Point mutations in a minibinder against a Bacillales Nudix hydrolase domain-containing protein

Target, a Nudix hydrolase domain-containing protein from Bacillales: MINTNYARSRDSAGFVLFDDQDRVLLVHQTYGEKKWHIPGGIQEDTESAWDTALRECKEEINIDIDPAKIILSGMYFLPHRNAYVFIFKALEWHGTPIPDGIEIDEVRFFDVNELPTPIENFVVERIRDAKEMISPSVFFKNHHLNDFKIIK

Starting minibinder: MSEFEKLYENLQQQMQQFNELMEKFKQIRLDAIDDSDEDDDDKEELREYVSQQVQYRQHKFSQYIIRELRKNQ

Modelled complex:
Amino acid sequence: MINTNYARSRDSAGFVLFDDQDRVLLVHQTYGEKKWHIPGGIQEDTESAWDTALRECKEEINIDIDPAKIILSGMYFLPHRNAYVFIFKALEWHGTPIPDGIEIDEVRFFDVNELPTPIENFVVERIRDAKEMISPSVFFKNHHLNDFKIIK
Amino acid sequence: MSEFEKLYENLQQQMQQFNELMEKFKQIRLDAIDDSDEDDDDKEELREYVSQQVQYRQHKFSQYIIRELRKNQ
């Protein structure tokens, strides 16, 4: 029997910001397991993944990014959700990140080799992919539920 | 070179990359359907769904490009 619940699948998009020391910006979530994460969120019905990434960056950390200065770094399929996660890399950005104070209580830059905990293993991988990518190459991978772990 | 031309070139390059990735991922999913134990009618339904989802995402990006270019005219 084919699962007919496909129409409710929802893609998501996130945004990797590096500073001039190649440290990655992460946000600290106030809910659930209070994880460190790439800024981002669920795609809305009228949006492309690009729309989502730009909107979430503004909403969660108050940063506007020039659409001419972003690239896709990785595309990750989640078979258990029948949905994609799109990760973008900012080639240039300005301003001082500020958490939204509701879903996000802290924003901070981390050395990629000293990432904070708790953090999901797939988030660590997506960060490393973004750091290692060479434009125009883009990573694409499957991320399965059974392989999912929170690193504590 | 104008700011419009820079934006246009960036968005065209990204569209080519995105479309290539979507087609590559589509083929992986279609191959998995072909190799599955589903009957022929169910396989065809799954293939149509996968293709429609790829087209939908490509359409959404095309609409984004149109909006961004219009902002900079």

All structures and binding effects here were computed, and none were measured.

1. Y64M replaced the binder's Tyr64, which rested on target Trp50, Asp51 and Leu54 from helix 2. This mutant was a drop, predicted to bind far worse than the starting design. Methionine reached target Trp50 and Ser48 but lost Asp51 and Leu54, and several helix 1 contacts disappeared too. A thin, flexible chain probably could not cover the patch as the ring had.

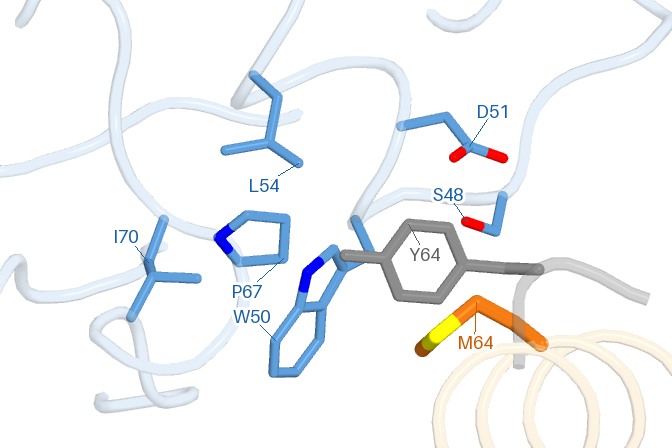
Y64M near target Ser48, Trp50, Asp51 and Leu54, with the old side chain gray, the new one orange and target residues blue. Here and below, any dashes link polar atoms that lie close in one sampled model; the description keeps to bonds found in a majority of the models.

2. L7Y changed binder Leu7, which lay against the target's Pro67 and Ala68 loop from helix 1. Predicted affinity fell sharply. Tyrosine kept only Ala68, and binder Tyr64 came off target Leu54, suggesting that the ring fitted poorly and disturbed nearby packing.

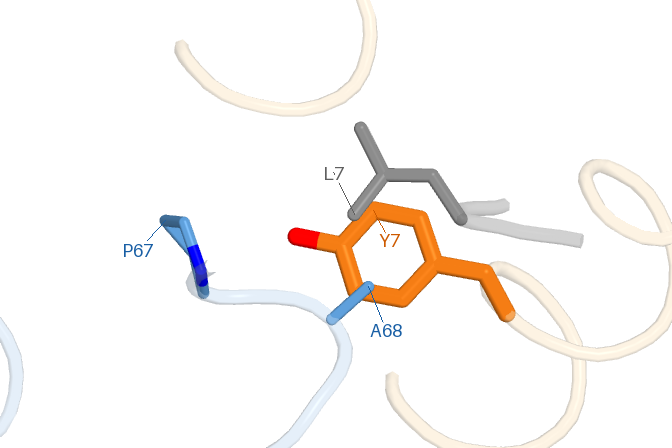
L7Y beside target Pro67 and Ala68.

3. Q14W replaced binder Gln14 in helix 1, which hydrogen-bonded to target Trp50 and the Ile70 backbone. In silico, it looked like a major downgrade. No reliable binding pose emerged, so any explanation is tentative, but a rigid indole was probably a poor substitute for a slim amide.

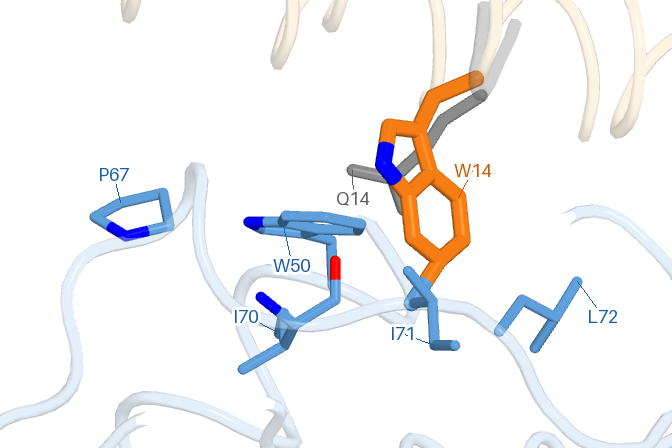
Q14W among target Trp50, Ile70, Ile71 and Leu72.

4. F61W enlarged binder Phe61, which leaned on target Trp50 from helix 2. The mutant was expected to bind far worse than the current lead, still the starting design. Tryptophan also touched Trp50, and binder Lys60 picked up target Glu47, so the contacts did not explain the loss.

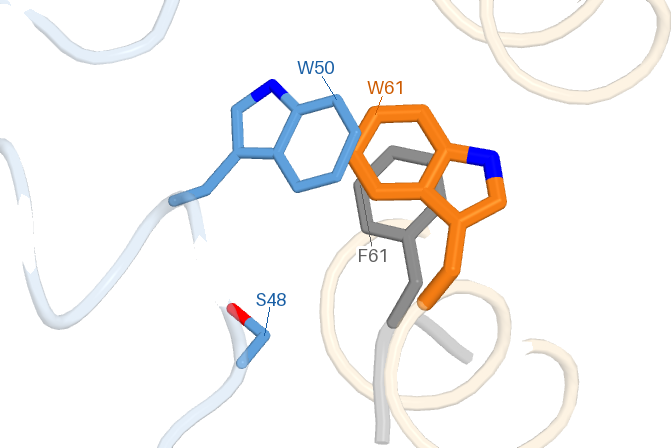
F61W next to target Ser48 and Trp50.

5. Q14L swapped binder Gln14, the hydrogen-bond partner of target Trp50 and Ile70, for leucine. Modelled affinity dropped steeply, and the complex could not be placed with confidence. Leucine is close to glutamine in size, which pointed to lost polarity as a problem beyond bulk.

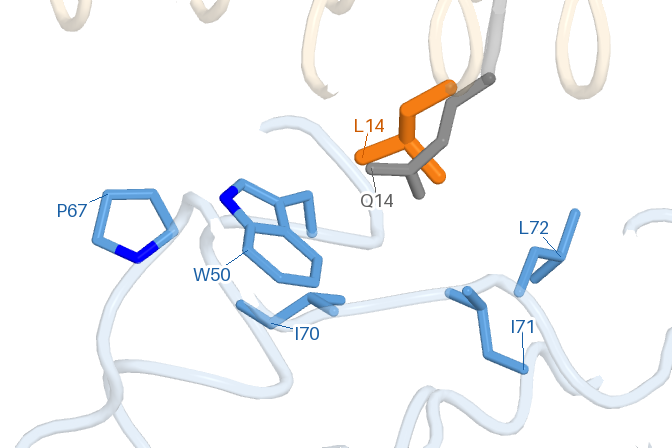
Q14L with target Trp50, Ile70, Ile71 and Leu72.

6. R57A trimmed binder Arg57 in helix 2, which formed a salt bridge with target Asp11 and lay against Tyr84. The calculation showed a severe downgrade, with no dependable pose. Alanine offers neither charge nor reach, so both interactions presumably went, and their contributions could not be separated.

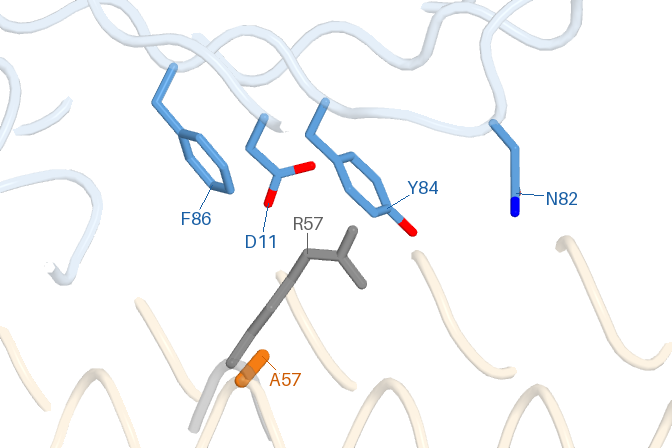
R57A laid onto the earlier design's pose, near target Asp11, Asn82, Tyr84 and Phe86.

7. Q14F put a phenyl ring in place of the binder amide that bonded to target Trp50 and Ile70. It was a drop, with far weaker predicted binding and no trustworthy pose. Three hydrophobic replacements had now fared alike, suggesting that the target backbone here needed a well-placed polar partner.

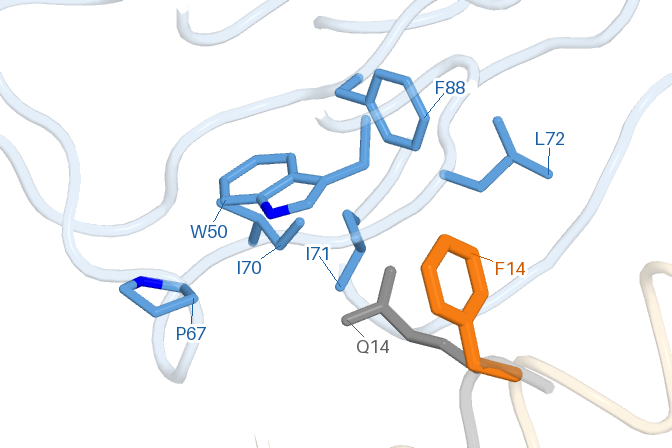
Q14F near target Trp50, Ile70, Leu72 and Phe88.

8. Y64K exchanged the binder ring covering target Trp50, Asp51 and Leu54 for lysine. Computed affinity sank a long way, and the binding geometry was left uncertain. Lysine could in principle pair with Asp51, but that apparently did not make up for the missing aromatic surface.

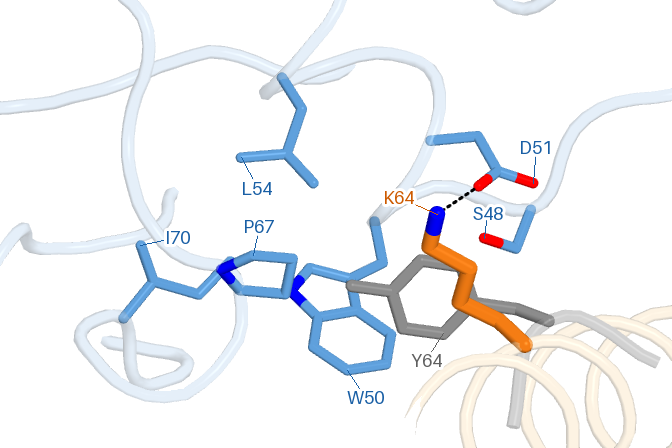
Y64K by target Trp50, Asp51 and Leu54.

9. Y64R placed arginine at the same binder site, where tyrosine had spanned target Trp50, Asp51 and Leu54. In silico, this looked much worse. Arginine formed a salt bridge with Asp51 and touched Ser48 and Trp50, but missed Leu54. Helix 1 contacts also rearranged, with binder Gln14 and Phe18 losing target Trp50. The ion pair seemed worth less than the packing it displaced.

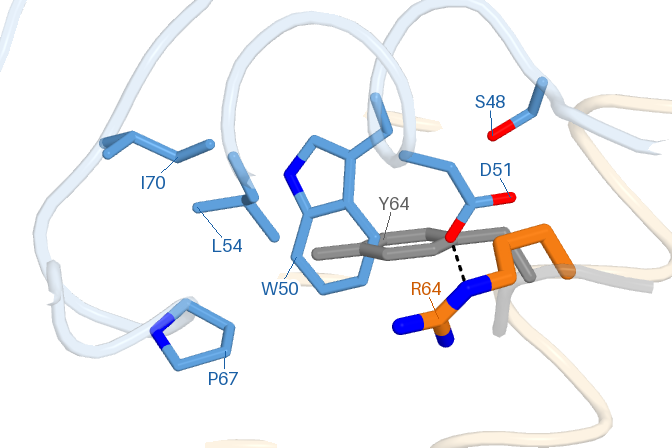
Y64R with target Ser48, Trp50, Asp51 and Leu54.

10. L7F substituted phenylalanine for the binder leucine on target Pro67 and Ala68. The mutant was predicted to bind worse, though the loss was milder than with tyrosine. The ring touched only Ala68, while binder Tyr64 lost target Asp51 and Leu54. Even without a hydroxyl, an aromatic seemed the wrong shape for this loop.

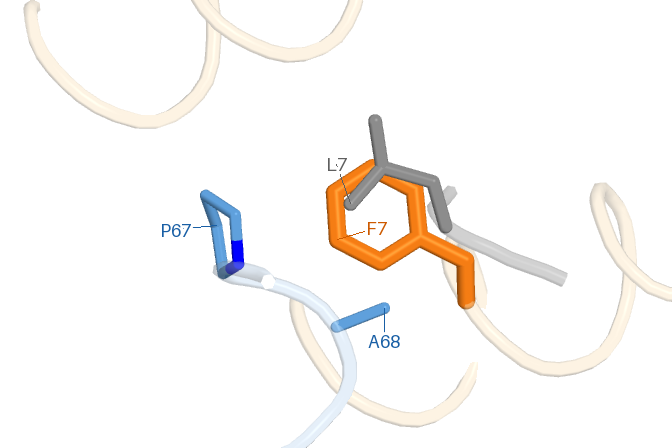
L7F beside target Pro67 and Ala68.

11. R67H altered binder Arg67, near the end of helix 2, which made a salt bridge with target Asp51. Expected affinity fell heavily. Histidine held no lasting contact with the target, probably because it is shorter and mostly uncharged at neutral pH.

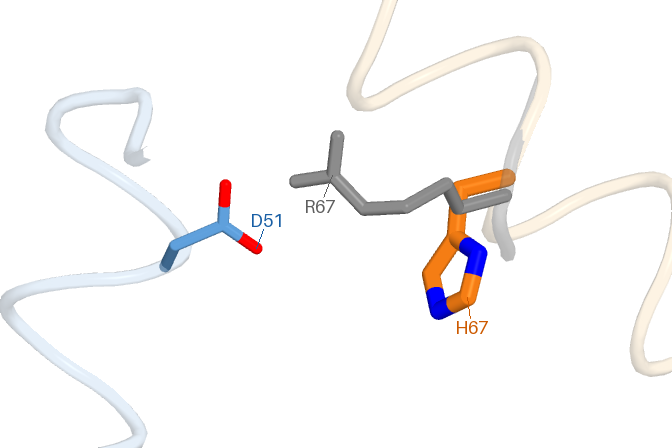
R67H near target Asp51.

12. F18Y added a hydroxyl to binder Phe18 in helix 1, which nestled against target Trp50 and Phe86. The model showed a plain downgrade. Tyrosine kept both contacts and added Met75, but gained no hydrogen bond. Burying an unpaired hydroxyl among hydrophobic residues was the likely cost.

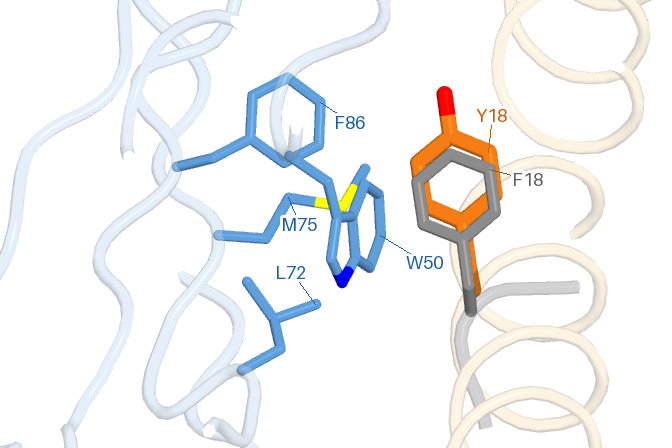
F18Y among target Trp50, Leu72, Met75 and Phe86.

13. N10Q lengthened binder Asn10 in helix 1, which only grazed target Pro67, Ala68 and Ile70. This was a drop, with weaker binding predicted. Glutamine settled against Ala68 and hydrogen-bonded to the Ile70 backbone, but binder Leu7 lost target Pro67. The new contacts may have come at the expense of that neighbor's fit.

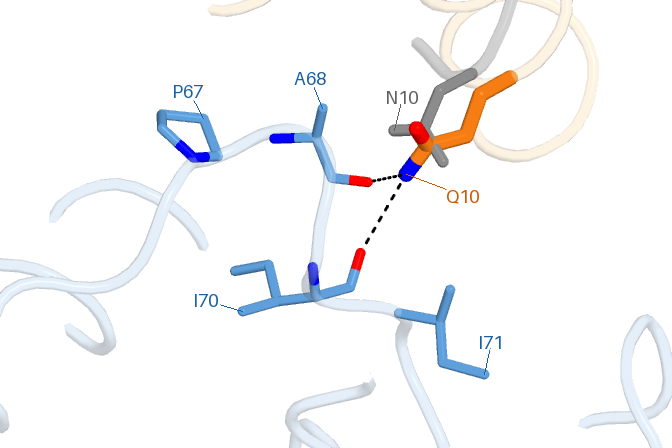
N10Q near target Pro67, Ala68 and Ile70.

14. L7M traded the branched binder leucine on target Pro67 and Ala68 for an unbranched chain. Predicted affinity slid a long way. Like both aromatics, methionine kept Ala68 and lost Pro67, so leucine's particular shape seemed to matter more than hydrophobicity alone.

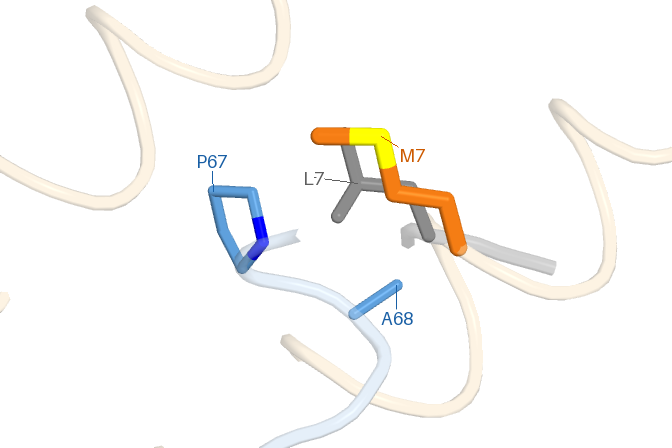
L7M beside target Pro67 and Ala68.

15. Y64Q put a neutral amide where binder Tyr64 had covered target Trp50, Asp51 and Leu54. It came out as a large computed downgrade, without a convincing pose. Hydrophobic, charged and neutral polar chains had all lost heavily here, which suggested that the broad, flat ring was what counted.

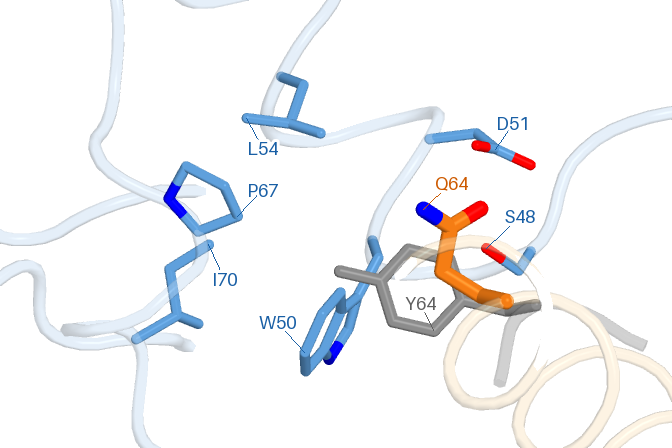
Y64Q by target Trp50, Asp51 and Leu54.

16. K60L changed binder Lys60 in helix 2, which hydrogen-bonded to the target's Asp45 backbone and lay along Thr46 and Ser48. This one was a keeper, predicted to bind better, and it became the current lead. Leucine gave up the hydrogen bond but fitted against target Thr46, Glu47 and Ser48. Despite the loop's acidic residues, compact nonpolar packing apparently suited it better than a flexible, charged chain.

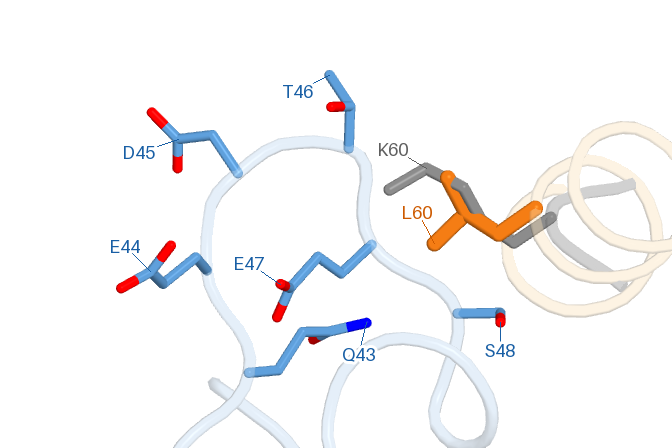
K60L along target Asp45, Thr46, Glu47 and Ser48.

17. F25H, made on the K60L lead, replaced binder Phe25 in helix 1, which sat among target Phe77, Tyr84 and Phe140. Predicted affinity climbed, and the double mutant became the current lead. Histidine kept all three contacts and added a hydrogen bond to Tyr84, so a polar ring probably helped by finding a partner without giving up the packing. Other contacts moved and may have contributed: binder Gln14 left target Trp50 and Ile70 for Ile71 and the Leu72 backbone, binder Gln52 gained target Tyr6, and binder Leu21 lost target Phe140.

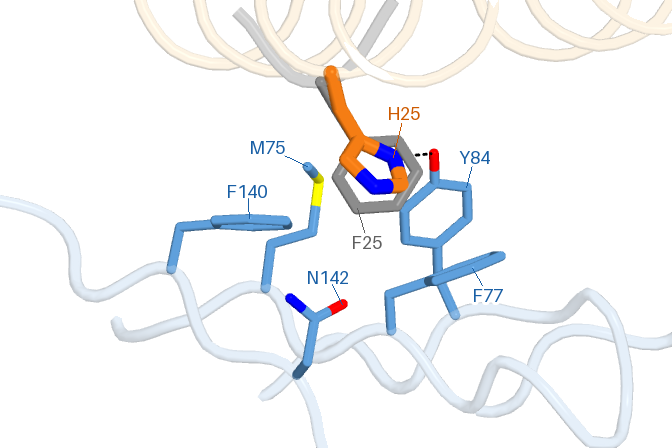
F25H among target Phe77, Tyr84 and Phe140.

18. E38K, made on the double mutant, reversed the charge of binder Glu38, a loop residue with no persistent target contact. In silico, it looked like a wash and was not carried forward. Lysine also stayed clear of the target, which probably explained the result, although some contacts shifted elsewhere.

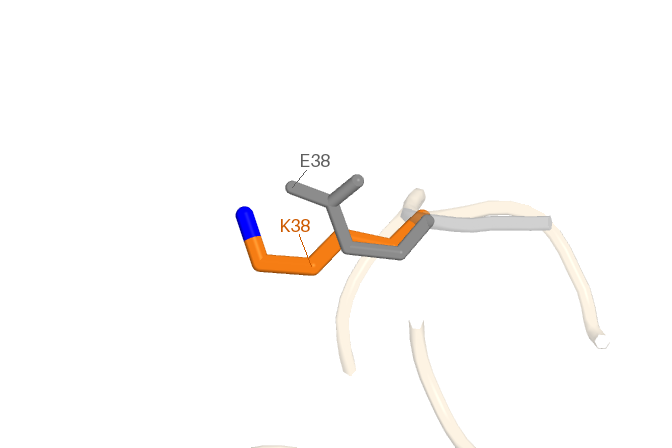
E38K, with no target residue close enough to be drawn.

The best design overall carried K60L and F25H. It was predicted to bind far better than the starting design, with a confidently modelled interface.

Final minibinder: MSEFEKLYENLQQQMQQFNELMEKHKQIRLDAIDDSDEDDDDKEELREYVSQQVQYRQHLFSQYIIRELRKNQ

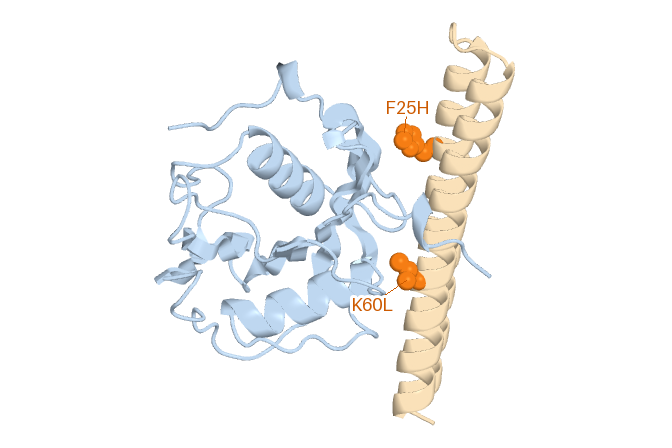
The whole final complex, with the target pale blue, the binder pale orange and the mutated side chains as orange spheres.

The predictions favored close-fitting aromatics around target Trp50: phenylalanine at binder positions 18 and 61, and tyrosine at 64, which also reached target Leu54. They favored leucine at binder 7 against the target's Pro67 and Ala68, and at binder 60 against its Thr46 to Ser48 loop. Binder Leu21 and Met22 covered target Met75 and its neighbors, but were never varied.

The preferred polar residues all had specific partners. Binder Arg57 and Arg67 paired with target Asp11 and Asp51, and binder His25 hydrogen-bonded to Tyr84 within the target's aromatic cluster. Binder Gln14 bonded to the target backbone, at Ile70 initially and at Leu72 in the final design.

The models argued against hydrophobic residues at binder position 14, flexible chains at 64, aromatics or methionine at 7, and shortening either arginine. They also disfavored a hydroxyl at 18, a larger ring at 61 and a longer amide at 10. An added contact was not enough by itself, and both predicted gains came from side chains that kept the packing already at their site while adding to it.